Reshaping a minibinder for an EthD domain protein

A methionine on the target's first strand lies next to a helix bearing leucines and a valine, forming a nonpolar patch with charged and polar side chains around it. The target is an EthD domain-containing protein from Sphingobium, possibly just one domain of it, and a 93-residue minibinder meets it mainly through the binder's second and third helices. All structures here are computed, and the effects on binding are estimates that no experiment has tested.

Target sequence: MKKMIVFLKKKKGMSFEDFRDHYENVHVPLCGERIGHLIQDFRRYYPQNLNNLYHGRPDADASYDDGTSYDAIAVYTIKSEEALAELVRIGQDVEFQRLITQDEERFCDRAATREGVADEFTGLGING

Starting binder: MKEKYKKLENNEDAGLVAYMLSKLIVVFGPFVSPEILKLALEQIKNILSSFPKEDVKIAKEVAKEIVKDKLKKDIPENYKEFLKEVLKILEEK

Here is the predicted structure of the unmutated complex.
């Protein structure tokens, strides 16, 4: 099953709390008004206190931030093939696309934020 | 490629067009359903016809580079066929 996934980096100089509050209280509802009826599940994760798996190694590169550090991860499931088709049609809705991109500029670093499709796997790997 | 992105930064509408195209190409394009691929191609054509030619010209150049870079990769045949059709559309005058 495929999921839509977004990796968000907060706007430079913005506090994490202000970033999260804007995303939850402004941006998510804004998108929801146009596309919420097409989405089955929409999960947001705000990772904090991330640890490098190389922690404690003397040779670890302390400057490991190659621009892949993200402030939020969003995962959403599209209800159906019909809903996906409608999302594709909404791709040409200039007013909506301008609205959401302008709001994104208020709270995230759009150049560093990434979106795409991911395959979902579940369980403990014993489904045979 | 960097020079083209600078031009996008100086033209908000061209940047919007480039983003709208890239979403159809990169995000929705990998969905393998023939109906979704056909729809995405139709939306690309609609976007290109809906904006002033000046905004479209810059966005097309960026989109062509994205498509060509993707075609260099080991990608599924259905997505490859989609990308080839997108390139034909982007290369039309």
């Amino acid at each position: 099953m495929k999921k839509m996934i977004v990796f968000l980096k907060k706007k430079k100089g913005m506090s994490f709390e202000d970033f999260r509050d804007h995303y939850e209280n402004v941006h998510v509802p804004l998108c929801g008004e146009r596309i919420g009826h097409l989405i089955q599940d929409f999960r947001r994760y705000y990772p904090q206190n991330l640890n490098n798996l190389y922690h404690g190694r003397p040779d670890a590169d302390a400057s490991y931030d190659d621009g892949t550090s993200y402030d939020a991860i969003a995962v959403y499931t599209i209800k159906s093939e019909e809903a996906l088709a409608e999302l594709v049609r909404i791709g040409q809705d200039v007013e909506f696309q301008r609205l959401i991109t302008q709001d994104e500029e208020r709270f995230c670093d759009r150049a560093a934020t990434r979106e795409g499709v991911a395959d979902e796997f579940t369980g403990l790997g014993i489904n045979g | 490629m960097k020079e083209k992105y600078k031009k996008l930064e100086n033209n908000e509408d061209a940047g919007l067009v480039a983003y709208m195209l890239s979403k159809l190409i990169v995000v929705f394009g990998p969905f393998v359903s023939p109906e979704i691929l056909k729809l995405a191609l139709e939306q690309i054509k609609n976007i290109l016809s809906s904006f002033p030619k000046e905004d479209v010209k810059i966005a097309k150049e960026v989109a062509k580079e994205i498509v060509k870079d993707k075609l260099k990769k080991d990608i599924p045949e259905n997505y490859k066929e989609f990308l080839k059709e997108v390139l034909k559309i982007l290369e039309e005058k």

Every mutation is in the binder. Each mutant is built on the running best and compared with it, beginning with the starting binder.

1. Q: Binder K23, on helix 2, packs against target E115 and forms a salt bridge with it. Does the K23Y mutant bind less well than the running best? A: Yes, it is predicted to bind less well, and K23 stays. The tyrosine packs against target E115 and hydrogen-bonds to it, but a neutral hydroxyl is probably a poor substitute for a positive charge beside this carboxylate.

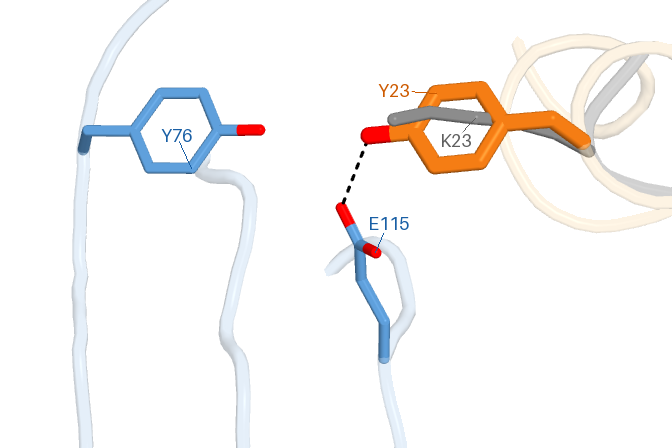
K23Y near target Y76 and E115, with the old side chain in gray, the new one in orange and target residues in blue. Only one of the repeated predictions is pictured each time, with dashes for its possible hydrogen bonds; a bond that most other predictions lack is treated as absent in the text.

2. Q: What happens to binding when K23L replaces the same lysine, the partner of target E115? A: Predicted binding deteriorates sharply, so K23 stays. Leucine only grazes target Q97 and E115, and binder Y19, Q43 and I47 lose packing elsewhere. Offering neither a charge nor a hydrogen bond, it likely suits the glutamate even less than tyrosine does.

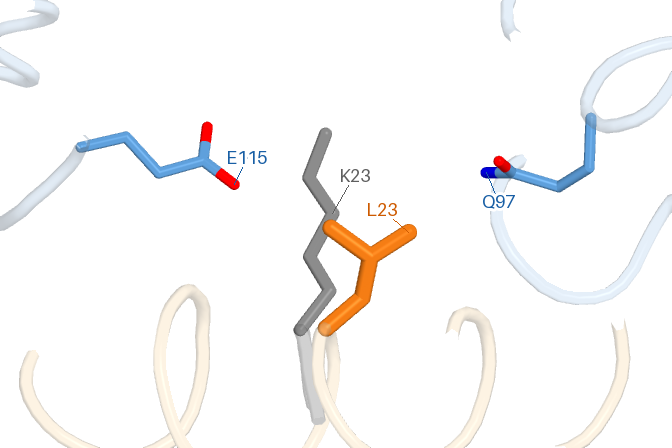
K23L with target Q97 and E115.

3. Q: Binder F28, on helix 2, rests on target M4, L84, L87 and V88, while binder E77, on helix 5, has no steady target contact. Does F28Y/E77K give better affinity? A: No, predicted affinity is about equal, and neither mutation is kept. Y28 covers the same patch except for target L87, and K77 makes no lasting contact. Retaining an aromatic ring probably preserves most of the fit.

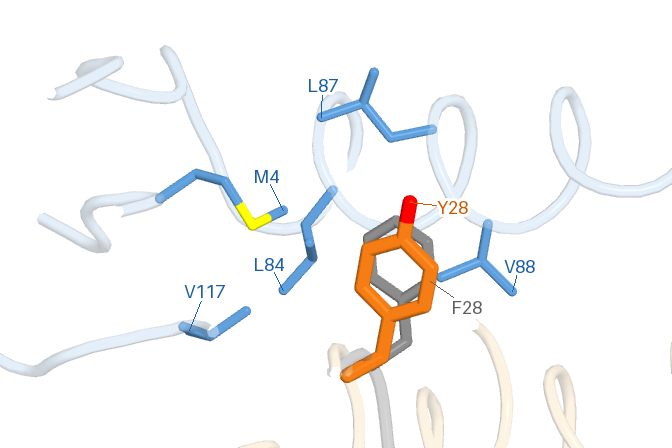
F28Y with target M4, L84, L87, V88 and V117.

4. Q: On binder helix 2, E12 hydrogen-bonds to target Q102 and V27 lies against target M4, E115 and G116. On helix 3, I36 meets target L84 and A85, and L39 meets target A85, V88 and R89. Does E12K/V27Q/I36S/L39G improve complementarity? A: No, predicted binding is far worse, and the mutant is dropped. Modelling finds no reliable placement for it. Trading nonpolar side chains for polar or smaller ones plausibly strips away packing, though no single mutation can be blamed.

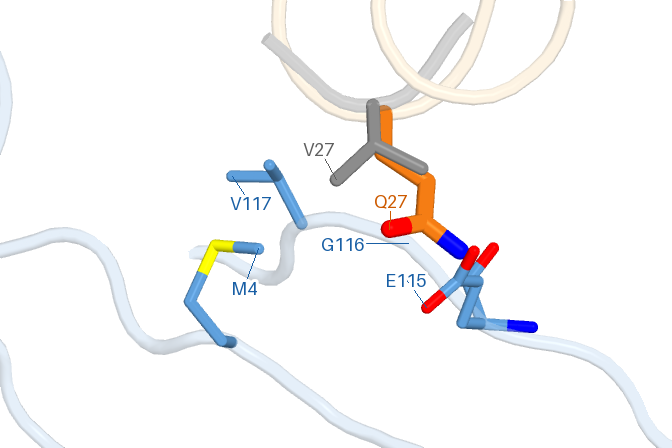
V27Q, laid onto the earlier design's pose, with target M4, E115, G116 and V117.

5. Q: Binder E12 hydrogen-bonds to target Q102, and binder M20 spans target Q92, V94 and Q97. Binder I47, on helix 3, touches target Q92, and the binder's loop residue F51 covers target V94. How does E12N/M20I/I47A/F51I compare with the running best? A: It probably underperforms by a wide margin and is set aside. Its position on the target is uncertain. Shorter side chains may no longer reach across to target Q92 and V94, but the effects cannot be separated.

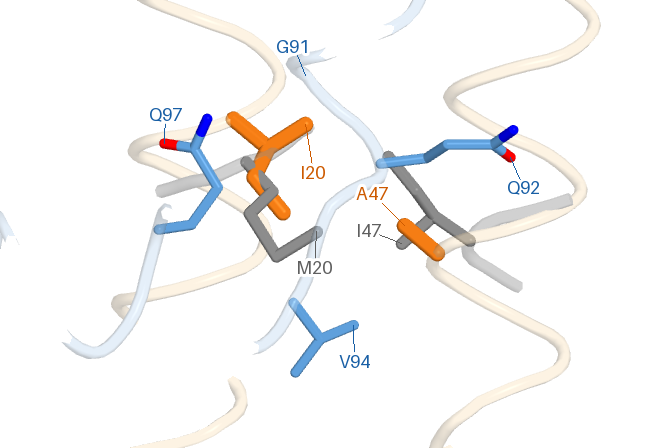
M20I and I47A, laid onto the earlier design's pose, with target G91, Q92, V94 and Q97.

6. Q: Binder L39 sits against target A85, V88 and R89, and binder F51 against target V94. Any binding penalty from L39P/F51E? A: Yes, a large predicted penalty, so both are discarded. No dependable binding arrangement emerges. Proline tends to disrupt a helix, and glutamate would bring a charge to a nonpolar valine, so either could be responsible.

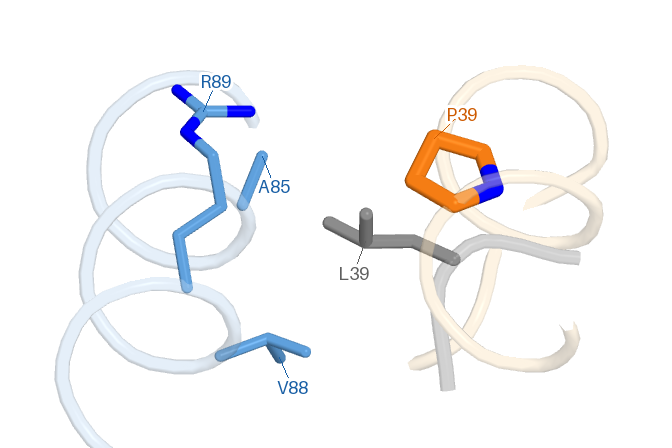
L39P with target A85, V88 and R89.

7. Q: Binder L16, on helix 2, lies across target Q97, R98 and T101. Does the L16V mutant bind less well than the running best? A: Yes, less well in the model, and L16 remains. Valine reaches only target R98, and binder I47 loses touch with target Q92. Leucine's extra length probably lets it lie along the carbon-rich stems of these polar side chains.

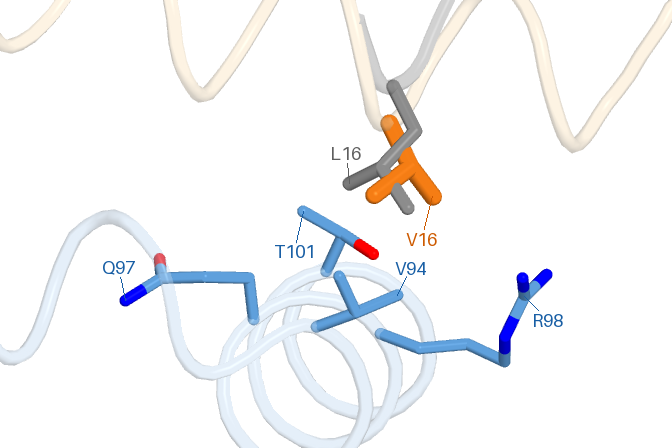
L16V with target V94, Q97, R98 and T101.

8. Q: What happens to binding when L39W alone replaces the leucine facing target A85, V88 and R89? A: Binding is expected to deteriorate greatly, and L39 remains. The model cannot place this mutant with confidence. The space between the helices may fit leucine but be too tight for an indole ring.

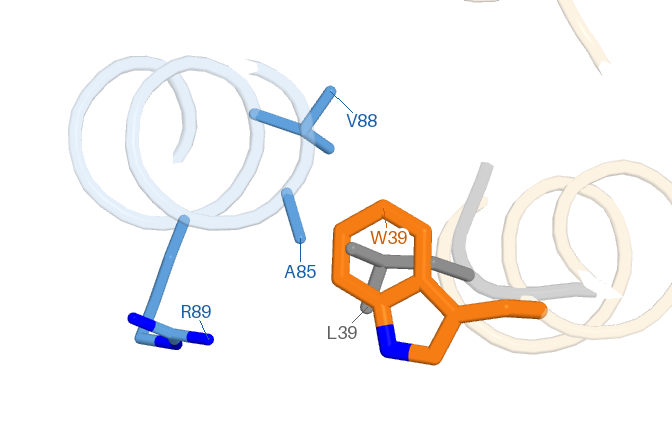
L39W with target A85, V88 and R89.

9. Q: Binder D13, on helix 2, forms a salt bridge with target R98, and binder N46, on helix 3, both packs against and hydrogen-bonds to target Q92. Does D13E/N46K give better affinity? A: Yes, predicted affinity is better, and this becomes the running best. E13 keeps the salt bridge and K46 keeps the packing, but the hydrogen bonds from binder positions 43 and 46 to target Q92 disappear. These contacts do not explain the gain. Both new residues favor helices more than the old ones, which may help.

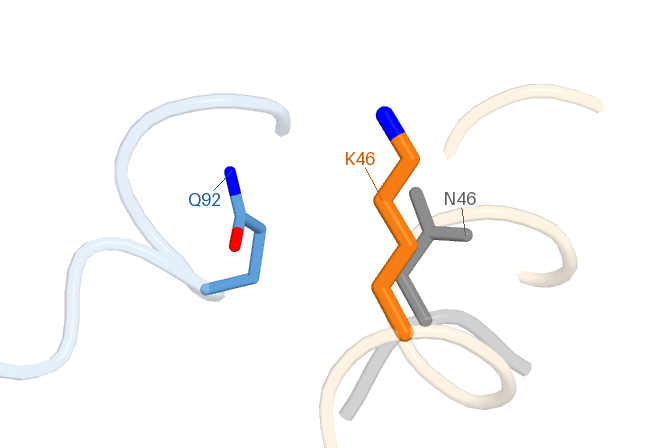
N46K with target Q92.

10. Q: Binder P30, at the far end of helix 2, has no steady contact with the target. Does P30G improve complementarity? A: Yes, modelled binding improves, and G30 is carried forward. Glycine merely brushes target K2 and V117, but binder Y19 now packs against and hydrogen-bonds to target E115, and binder V27 gains packing on target G116. Binder M20 and Q43 give up some packing. Removing the rigid proline may let the helix settle differently against the target's strand.

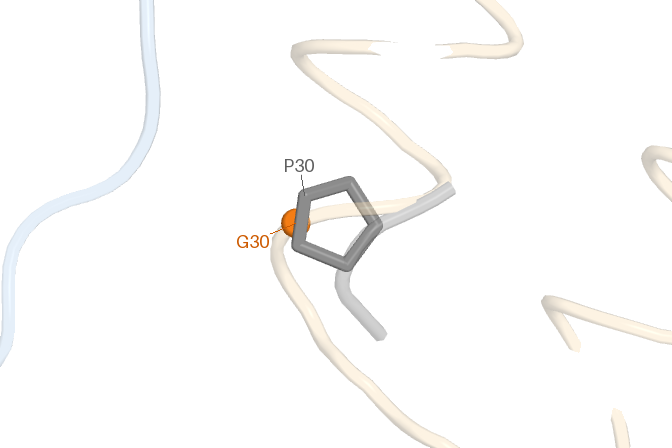
P30G, with no target residue close enough to be drawn.

11. Q: Binder Y19 engages target E115, and binder L24 only grazes target V88. Binder F28 now rests on target L84, L87 and V88, and binder I47 on target Q92. How does Y19R/L24Q/F28Y/I47T compare with the running best? A: It probably outperforms it, and the whole set is carried forward. R19 packs against target I100, hydrogen-bonds to target T101 and forms a salt bridge with target E104, despite the like charge of target R110 nearby. Q24 hydrogen-bonds to the backbone of target V88, T47 hydrogen-bonds to target Q92, and Y28 adds target M4 to its patch. Matching polar partners around a preserved aromatic contact is a plausible explanation, though no one mutation can take the credit.

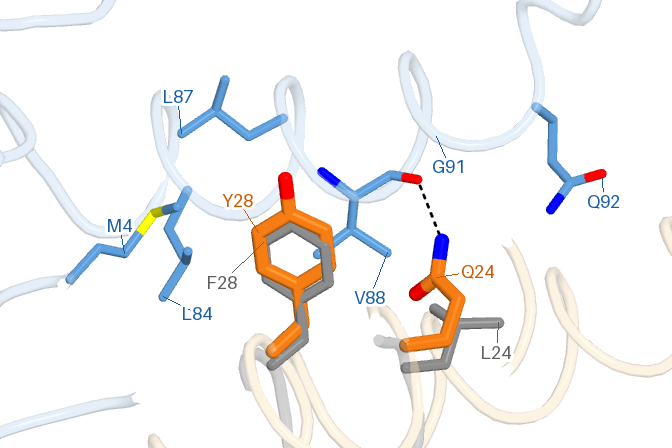
F28Y and L24Q with target M4, L84, L87, V88, G91 and Q92.

12. Q: On helix 3, binder I36 touches target E81, L84 and A85, and binder L39 touches target A85, V88 and R89. Any binding penalty from I36Y/L39W? A: Yes, a heavy one is predicted, and the pair is dropped. Y36 retains only target L84, and W39 loses target R89. New hydrogen bonds form elsewhere, but those from binder Q24 to target V88 and binder S33 to target E81 vanish. The bulky rings probably disturb the close fit of the helices, in keeping with L39W alone.

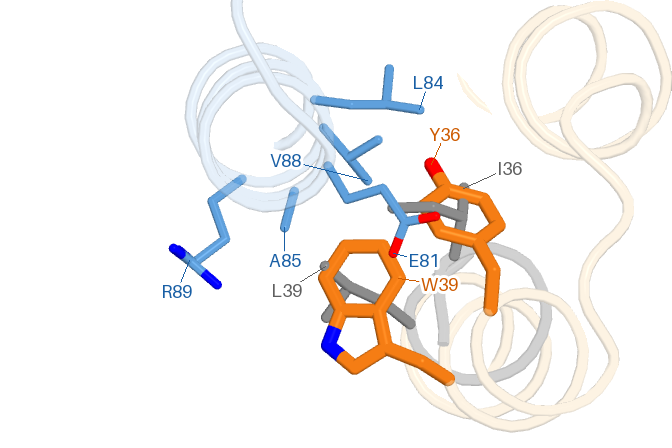
I36Y and L39W with target E81, L84, A85, V88 and R89.

13. Q: Binder E13 pairs with target R98, binder L16 lies on target Q97 and R98, and binder Y28 covers target M4, L84, L87 and V88. The binder's loop residue S33 hydrogen-bonds to target E81. Does E13Q/L16E/Y28I/S33F bind less well than the running best? A: Yes, far less well by prediction, and nothing is kept. Q13 and E16 have no lasting target contacts, I28 reaches only target V88, and F33 rests on target E81 and L84. Binder R19 also loses its bonds to target T101 and E104. The combined loss of salt bridges and aromatic coverage likely outweighs the new packing.

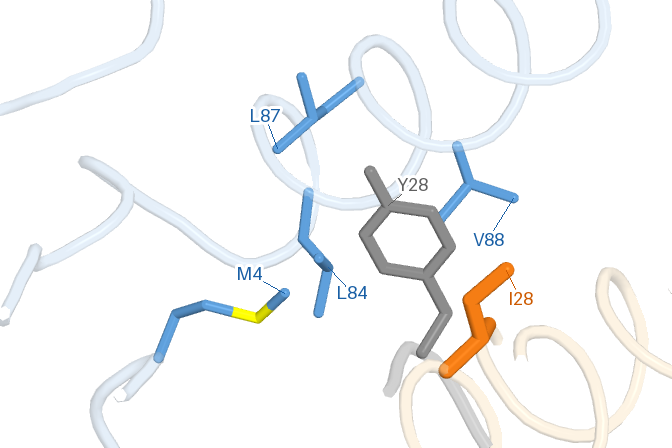
Y28I with target M4, L84, L87 and V88.

14. Q: What happens to binding when S33L alone replaces the serine that hydrogen-bonds to target E81? A: Binding probably stays level, and S33 is retained. Leucine packs against target E81 instead. Binder R19 trades its hydrogen bond with target T101 for a salt bridge with target E115, and binder M20 leaves target Q92. The serine's hydrogen bond appears replaceable.

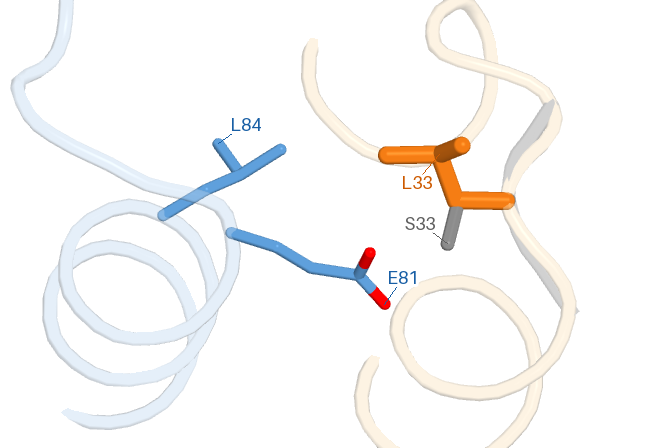
S33L with target E81 and L84.

15. Q: Binder Y5, on helix 1, has no steady target contact, and binder E35, on helix 3, only skims target E81. Does Y5I/E35D give better affinity? A: No, computed affinity is about equal, and the running best stands. I5 and D35 are no more engaged than the residues they replace, which probably explains why so little changes.

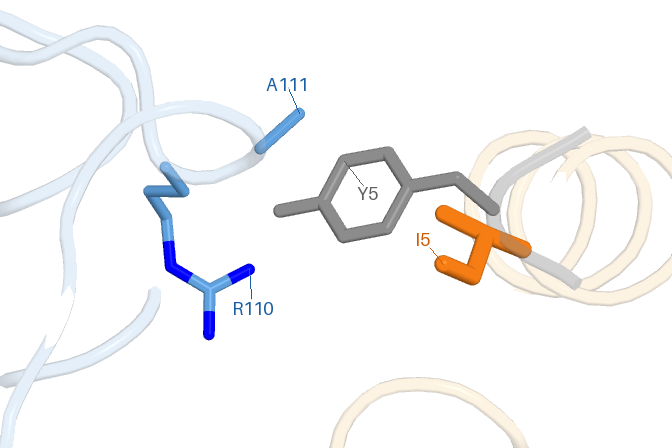
Y5I with target R110 and A111.

16. Q: Binder L16 lies on target Q97 and R98, and binder V27 on target M4, E115 and G116. Does L16T/V27K improve complementarity? A: No, predicted binding worsens greatly, and both are rejected. The binder shifts on the target: T16 meets target Q102, while K27 hydrogen-bonds to target Y76 and forms a salt bridge with target E115. Binder R19 loses its bonds to target T101 and E104. The new salt bridge apparently cannot make up for the displaced contacts, though either mutation could drive the shift.

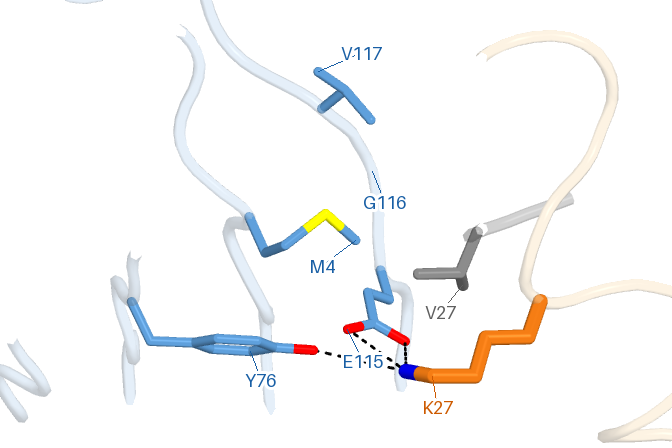
V27K with target M4, Y76, E115, G116 and V117.

17. Q: Binder L16 touches target Q97 and R98, and binder M20 touches target Q92 and Q97. Binder S33 hydrogen-bonds to target E81, and binder I36 meets target E81, L84 and A85. How does L16G/M20T/S33K/I36W compare with the running best? A: It probably falls far short and is not kept. No trustworthy complex is modelled. Trimming helix 2 side chains while adding bulk to helix 3 could spoil the fit of both, but the causes are not isolated.

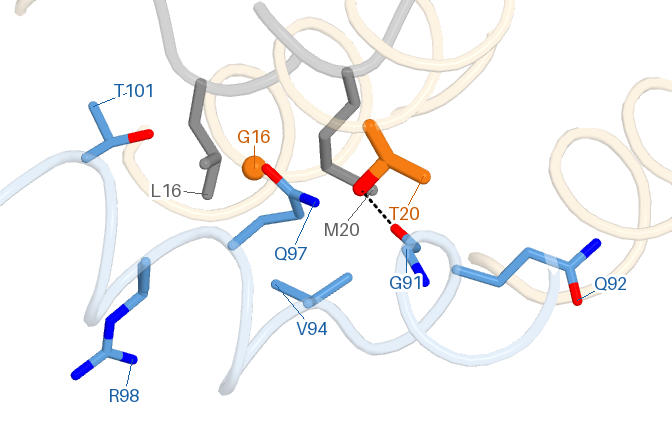
M20T and L16G with target G91, Q92, V94, Q97, R98 and T101.

The best design overall is mutant 11, carrying D13E/Y19R/L24Q/F28Y/P30G/N46K/I47T. It is predicted to bind far better than the starting binder, with a confidently modelled interface.

Final binder: MKEKYKKLENNEEAGLVARMLSKQIVVYGGFVSPEILKLALEQIKKTLSSFPKEDVKIAKEVAKEIVKDKLKKDIPENYKEFLKEVLKILEEK

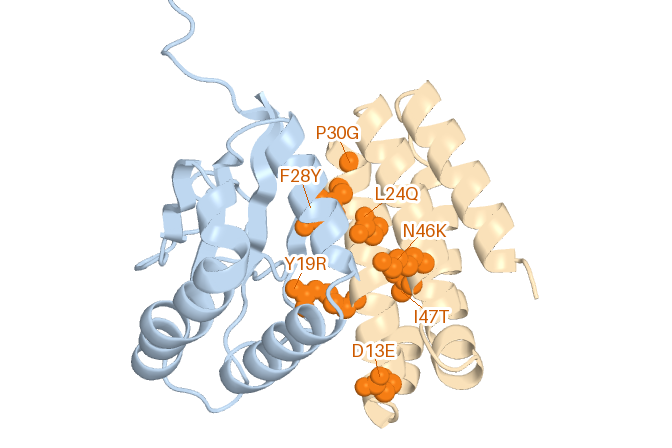
The final complex, with the target in pale blue, the binder in pale orange and side chains that differ from the start as orange spheres.

For this target, the predictions favor nonpolar packing surrounded by well-matched polar groups. The patch around target M4, L84, L87 and V88 is covered by binder V27, an aromatic ring at 28 and F31, which is never varied here. Binder I36 and L39 lay medium-sized aliphatic side chains against the target helix bearing A85. Binder L16, M20 and F51 cover the stretch from target Q92 to R98, with leucine preferred to valine at 16.

Among charges, the clearest preference is for lysine at binder position 23, opposite target E115. The favored design also has an acid at 13 for target R98, arginine at 19 for target E104, hydrogen-bonding side chains at 24 and 47, and lysine at 46, although these choices are supported only in combination. Glycine is favored over proline at 30, and position 33 accepts serine or leucine.

The predictions argue against removing the charge at 23, shortening L16 or putting tryptophan at 39. They also disfavor combinations that make the nonpolar contact residues smaller and more polar or crowd helix 3 with large rings.